The target is a PKD domain-containing protein from unclassified Bacteroidota.

Target sequence (possibly a single domain): MHVTLNSLKMKKFIPVILIVSFLFVESGCKKAIDDALDCSLESILLSVDAQIDSTNQKLVHFEFINNDTEGKFTLDSEIKWDFGDGKTETSTNHKIDHTYAGPGDYDVKATYTLRKGKDSCTGPKEIPVSIH

Starting minibinder: QNHFFLNNEEDRYIIYFIIIIKIEMYLTTKRTIKEFKKRAKKRGLKANKKDLKKVVIKVIKILLKFIISILLQ

A model of the two together, with the target as the first chain:
């Protein structure tokens, strides 16, 4: 028998690499990637509405809106708001009011959570708000 | 870490392993972007560059977590 133990060890490396590649593609990540795809698609249909108050031009009524009625995910009632002026607040429904101290262009960021059973995903929605 | 000696063959197989992992991550990411665009089109949605970037980042994080999990077995 001329096959050495070292030669056999090296030949075993090649099958392990191929098995890892196959499992990587075929089964190990499929559920997680599919859930990430669905979350990313649902996030396209999420939006933030900002309405400046009719009597106070520094007061803004924010609403976080899910435009997809067929989605597989449930939108959490809590939304984390960053109003772009250094102030943050968490709403317990999808609505919140904020009064800016002065005129300016503010980058508002609303951080949402989508849930599907035990799985969840989070991400931001950003809108500009101009206060005059 | 100083006491792990790799011969020329083991160094070659480690390099092949790294290259194969990079190729599989690239291919998986490309397939996932294609599938994302397909599902978006089916729902009448247009995926912009920002949406695609978010998908890429999520996929890379998932793949890295999976690779680390395998390496820690």
């Amino acid at each position: 028998m001329h096959v050495t133990l070292n030669s056999l060890k090296m030949k075993k490396f090649i099958p392990v690499i191929l098995i890892v590649s196959f499992l990587f593609v075929e089964s190990g990540c499929k559920k997680a990637i599919d859930d990430a795809l669905d979350c990313s698609l649902e996030s396209i249909l999420l939006s933030v509405d900002a309405q400046i108050d009719s009597t106070n031009q520094k007061l803004v009524h924010f609403e976080f809106i899910n435009n997809d009625t067929e989605g597989k995910f449930t939108l959490d009632s809590e939304i984390k708001w960053d109003f772009g002026d250094g102030k943050t607040e968490t709403s317990t429904n999808h609505k919140i009011d904020h009064t800016y101290a002065g005129p300016g262009d503010y980058d508002v960021k609303a951080t949402y959570t989508l849930r599907k059973g035990k799985d969840s995903c989070t991400g931001p929605k950003e809108i500009p708000v101009s206060i005059h | 870490q100083n006491h792990f000696f790799l011969n020329n063959e083991e160094d070659r197989y480690i390099i092949y392993f790294i290259i194969i992992i990079k190729i599989e991550m690239y291919l998986t990411t490309k397939r996932t972007i294609k599938e994302f665009k397909k599902r978006a089109k089916k729902r009448g949605l247009k995926a912009n560059k920002k949406d695609l970037k978010k998908v890429v980042i999520k996929v890379i994080k998932i793949l890295l977590k999976f690779i680390i999990s395998i390496l820690l077995q």

All structures and binding effects here are model predictions, and experiments might show otherwise.

What does K50→Q do in the binder's second helix, where the lysine only grazes target E126?

Result: Predicted binding is unchanged, and the starting design remains the baseline. Q50 has no steady partner, so the lysine's faint contact probably adds little.

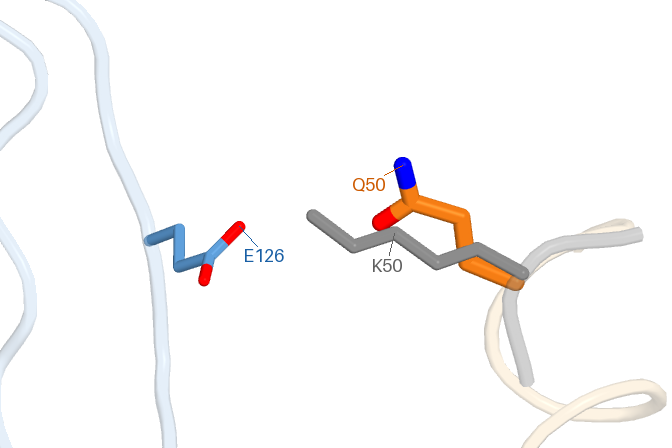
K50→Q near target E126, with the old side chain gray, the new one orange and target residues blue. Here and below, any dashes link polar atoms that lie close in one sampled model; the text goes by what most predictions agree on, which may be fewer bonds.

Binder V55, in helix 2, just reaches target L37 and S40. How does V55→H fare?

Result: Predicted binding is improved, and this mutant becomes the baseline. H55 packs against target A36, L37 and S40 and hydrogen-bonds to S40. The larger, polar ring seems to span a gap that valine cannot, outweighing contacts lost at binder T32 and I62.

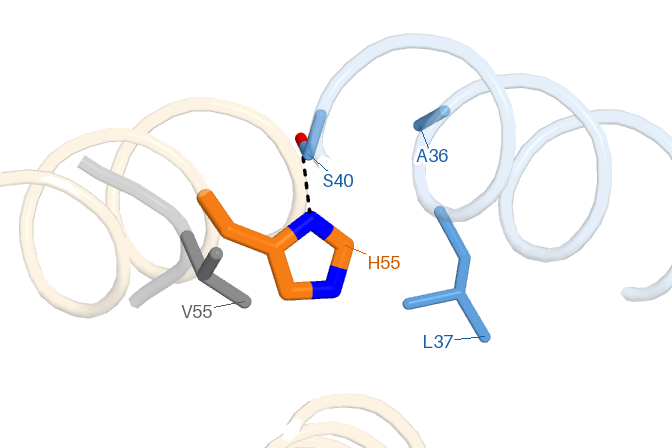
V55→H with target A36, L37 and S40.

In helix 1, binder F36 rests on target L37, S40 and L41. What follows from F36→M?

Result: Predicted binding is greatly reduced, with no reliable placement of the binder. Methionine is also hydrophobic, but its flexible chain may be a poor substitute for a broad, rigid ring.

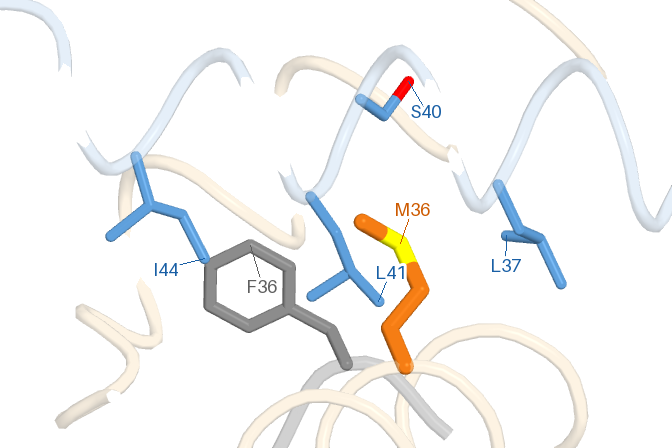
F36→M with target L37, S40, L41 and I44.

In helix 2, binder D51 contacts target I44 and forms a salt bridge with K125, while binder I70 has no steady partner. What do D51→L and I70→Y do together?

Result: The pair sharply reduces predicted binding. Y70 packs against target S21 and F22 and hydrogen-bonds to S21 and the L18 backbone. L51 still meets target I44 but loses the salt bridge, a plausible cost, though either substitution could be responsible.

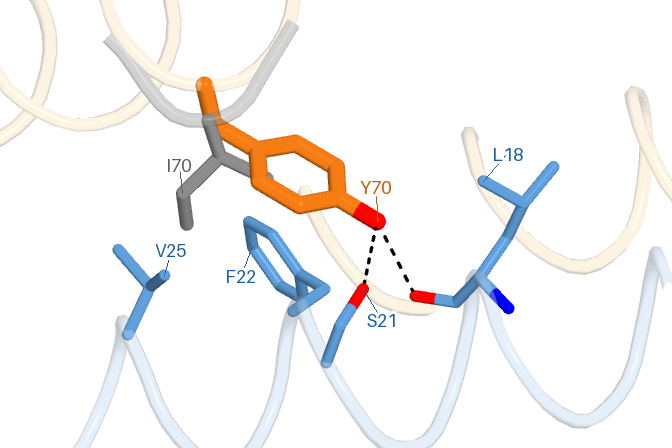
I70→Y with target L18, S21, F22 and V25, the old binder overlaid on the new pose.

Binder E9 in helix 1 makes no lasting contact, and V59 in helix 2 touches target I33. What comes of E9→Q with V59→A?

Result: Predicted binding is much reduced. Q9 meets target K11 and A59 keeps target I33, while binder E35, F36 and L45 lose some packing. The contacts at the substituted positions do not explain the drop.

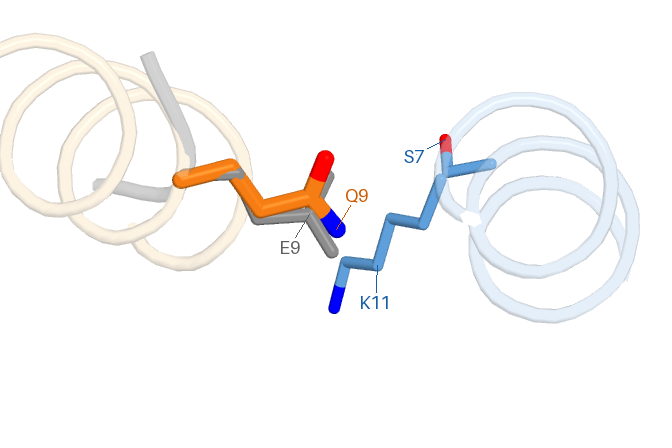
E9→Q with target S7 and K11, the old binder overlaid on the new pose.

What about F17→N with R31→Q in helix 1, where F17 has no steady partner and R31 brushes target E26?

Result: Predicted binding is greatly reduced, and the complex cannot be modelled with confidence. Such sparse contacts offer no explanation, though asparagine, a poor helix former, might unsettle the binder itself.

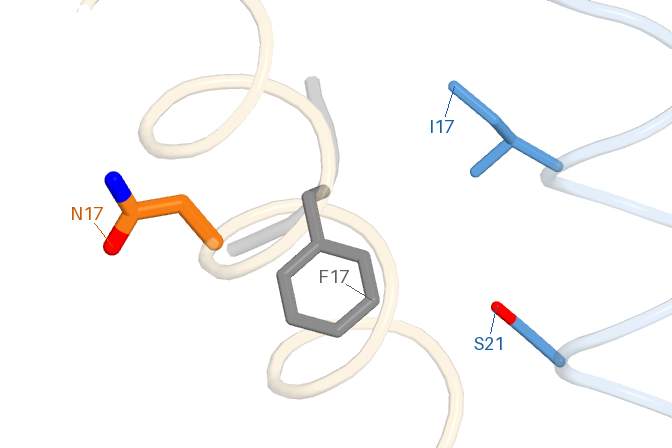
F17→N with target I17 and S21, the mutant overlaid on the baseline pose.

How does F36→L fare, replacing the binder ring that lies against target L37, S40 and L41?

Result: This substitution strongly reduces predicted binding and leaves no dependable pose. With both leucine and methionine falling short, the patch appears to need phenylalanine's size or flat shape.

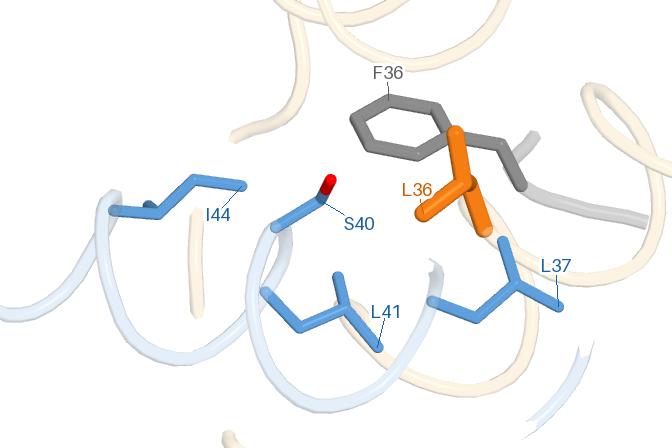
F36→L with target L37, S40, L41 and I44.

Binder I21 in helix 1 has no stable target contact, and K54 in helix 2 hydrogen-bonds to the backbone of target P124. What happens with I21→A and K54→F?

Result: Predicted binding is improved, and both substitutions join the baseline. F54 lies against target P124, while A21 has no partner. Aromatic rings pack well on proline, which could explain the gain, but this mutant does not separate the two changes.

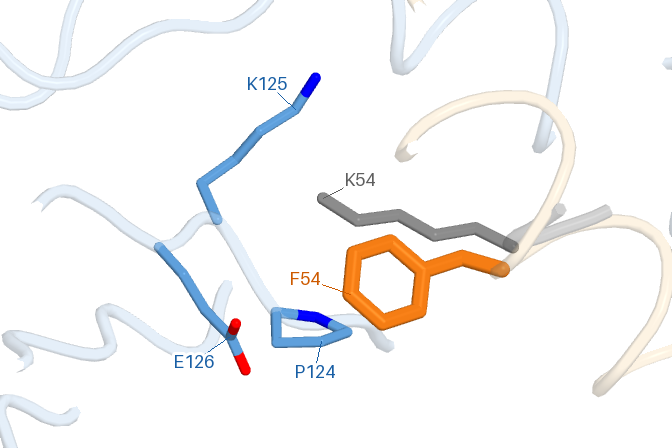
K54→F with target P124, K125 and E126.

Binder R43 in helix 1 forms a salt bridge with target E42, and binder F66 in helix 2 contacts target F24 and C29. What do R43→S and F66→I do?

Result: Predicted binding is sharply reduced, and the binder's position becomes uncertain. Losing the charge pair, the ring or both could be the cause.

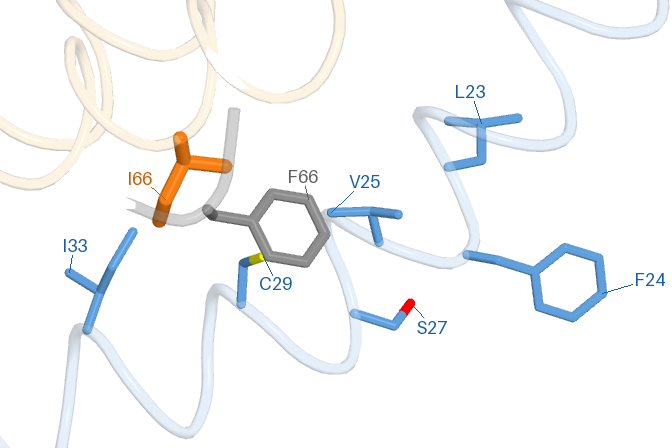
F66→I with target F24, V25, C29 and nearby residues.

Binder T32 in helix 1 grazes target I33, and binder K58 in helix 2 skims target C39, S40, Y112 and T122. How does T32→S with K58→L fare?

Result: The mutant improves predicted binding and becomes the baseline. S32 only brushes target I33 and L37, whereas L58 packs against target A36 and C39. Binder F54 also gains target C39, S40 and S43. Leucine plausibly suits this uncharged patch better than lysine, though S32 may contribute.

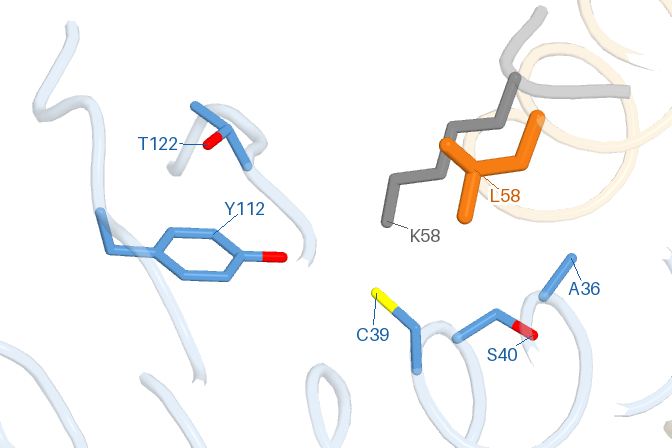
K58→L with target A36, C39, S40, Y112 and T122.

Binder F36 now contacts target S40, L41 and I44. Its helix 1 neighbour R39 touches target L41 and forms salt bridges with D34 and D38. What follows from F36→T with R39→L?

Result: Predicted binding is greatly reduced, and no trustworthy complex emerges. Removing the ring may be enough, as in earlier mutants, so the value of the salt bridges remains unclear.

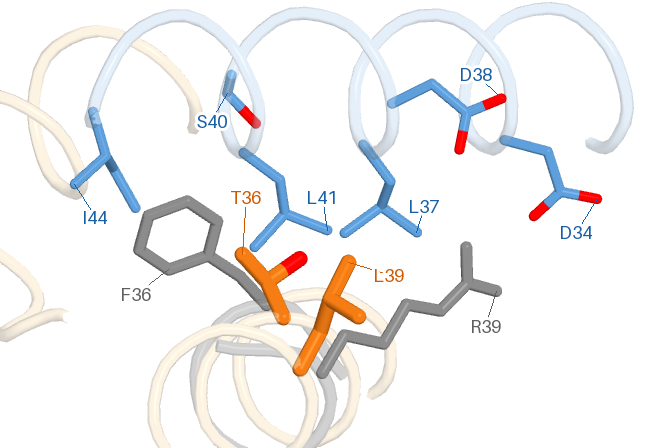
F36→T and R39→L with target D34, D38, S40, L41 and I44, the mutant overlaid on the baseline pose.

Binder E24 in helix 1 touches target F22 near the like-charged E26, and binder I70 covers target S21, F22 and V25. What do E24→M and I70→V do?

Result: Predicted binding is about the same, and the baseline stays. The pose shifts, with M24 grazing target S21 and V25, and V70 meeting target V20. Relief of charge repulsion may offset lost packing.

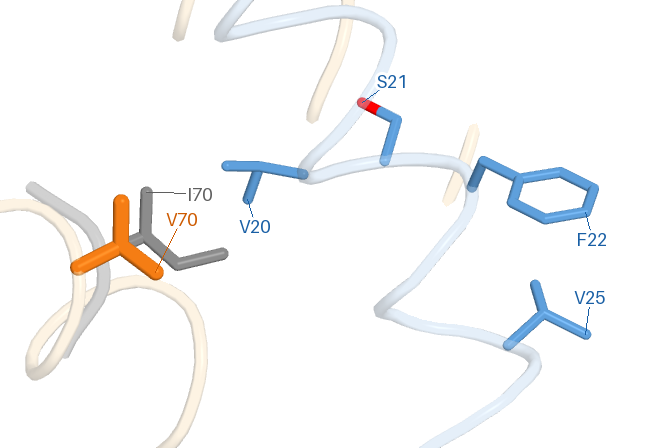
I70→V with target V20, S21, F22 and V25.

In helix 1, binder Y13 leans on target P15. What is the effect of Y13→Q?

Result: Predicted binding is unchanged, so the baseline keeps tyrosine. Q13 contacts target I14 instead, suggesting that a ring is optional here.

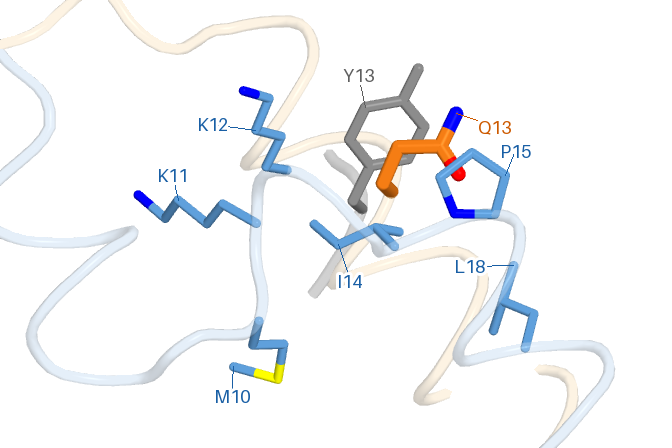
Y13→Q with target I14, P15 and nearby residues.

Binder E9 lacks a steady partner, while F66 now sits against target V25, C29 and A32. How does E9→D with F66→Y fare?

Result: The pose shifts, but predicted binding is unchanged and neither substitution is kept. D9 stays unengaged. Y66 packs against target G28 and C29 and hydrogen-bonds to the G28 backbone, perhaps balancing packing lost at binder Y13 and E24.

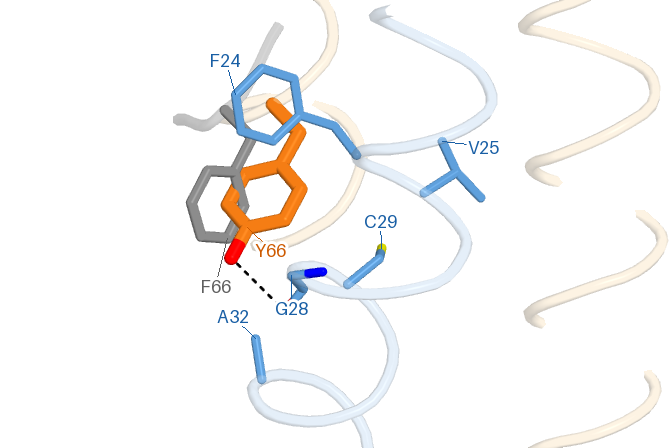
F66→Y with target F24, V25, G28, C29 and A32.

What does I70→V do alone, shortening the binder side chain that covers target S21, F22 and V25?

Result: It leaves predicted binding unchanged and is not adopted. The binder shifts and V70 holds no steady contact, so this packing seems dispensable.

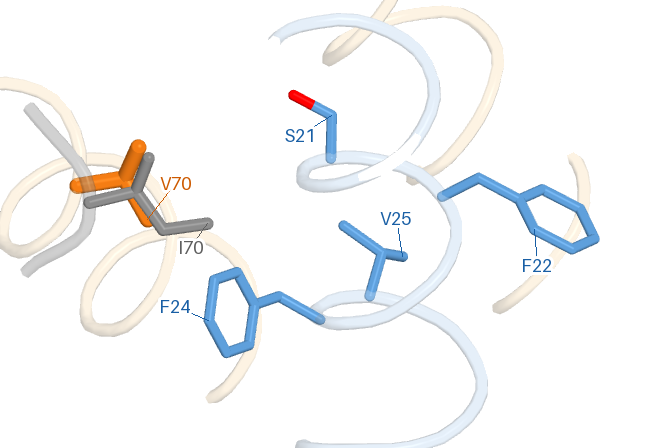
I70→V with target S21, F22, F24 and V25.

Binder F54 spans C39, S40 and S43 on a target helix and G123 and P124 on a target strand. What happens with F54→L?

Result: Predicted binding is reduced. L54 only skims target S43, Y112, T122, G123 and P124, and binder L58 loses its packing too. The ring apparently links helix and strand more fully than leucine can.

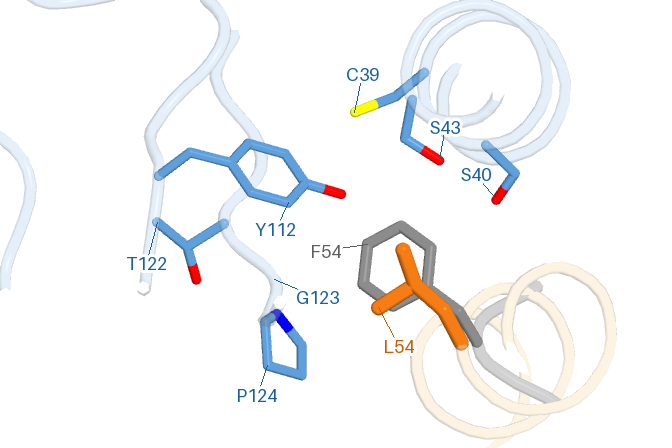
F54→L with target C39, S40, S43, G123, P124 and nearby residues.

What comes of Y13→Q with I70→A, given that the tyrosine touches target P15 and the isoleucine target S21, F22 and V25?

Result: Predicted binding is essentially unchanged, and the baseline stands. In a shifted pose, Q13 brushes target K12, F13 and V16, and A70 just reaches target L23. Both positions look peripheral.

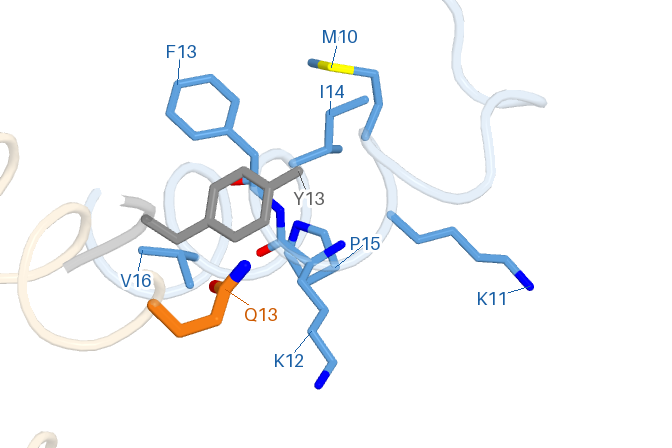
Y13→Q with target K12, F13, P15, V16 and nearby residues.

In helix 1, binder R12 has no lasting contact, while R43 forms salt bridges with target E42 and E70 near the like-charged K72. How does R12→L with R43→N fare?

Result: Predicted binding is unchanged, and neither substitution is carried forward. Neither new residue steadily engages the target. The salt bridges seem to add little, perhaps because repulsion from target K72 offsets them.

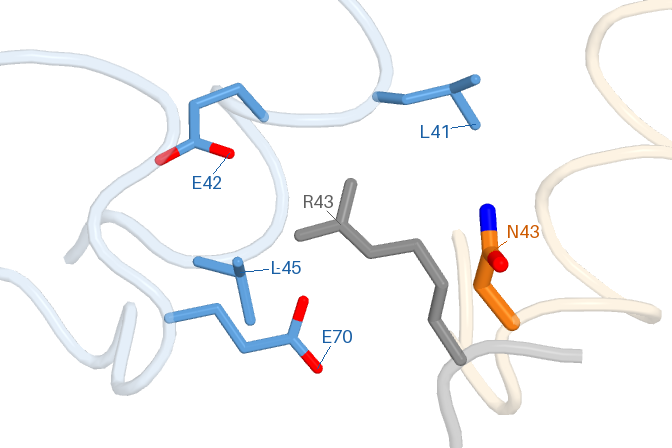
R43→N with target L41, E42, L45 and E70.

The best design carries I21→A, T32→S, K54→F, V55→H and K58→L. Its interface is confidently modelled, and its predicted binding is greatly improved over the start.

Final sequence: QNHFFLNNEEDRYIIYFIIIAKIEMYLTTKRSIKEFKKRAKKRGLKANKKDLKFHVILVIKILLKFIISILLQ

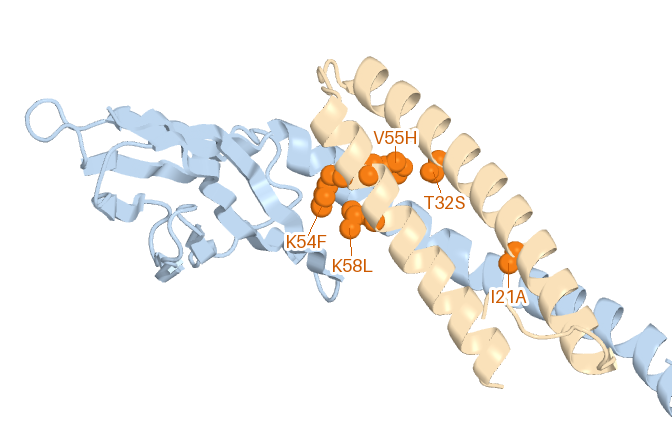
The final complex, with the target pale blue, the binder pale orange and side chains that differ from the start as orange spheres.

The predictions favor a binder that packs closely along the target's helical stretch from A36 to I44 and reaches the strand at P124. Three binder positions have the clearest support: phenylalanine at 36 against target S40, L41 and I44, phenylalanine at 54 between helix and strand, and histidine at 55, which both packs and hydrogen-bonds to target S40. Hydrophobic leucine at binder position 58 extends this patch, although it is tested only alongside T32→S.

Paired substitutions give weaker grounds for keeping an aromatic ring at binder position 66, positive R39 opposite target D34 and D38, and negative D51 opposite target K125. Binder positions 13, 43 and 70 each tolerate at least one smaller side chain.

The predictions argue most directly against replacing binder F36 or F54 with aliphatic side chains. They also disfavor F17→N with R31→Q, E9→Q with V59→A, and D51→L with I70→Y, so sparse contacts do not guarantee that a position is free to change, and added hydrogen bonds do not guarantee a gain.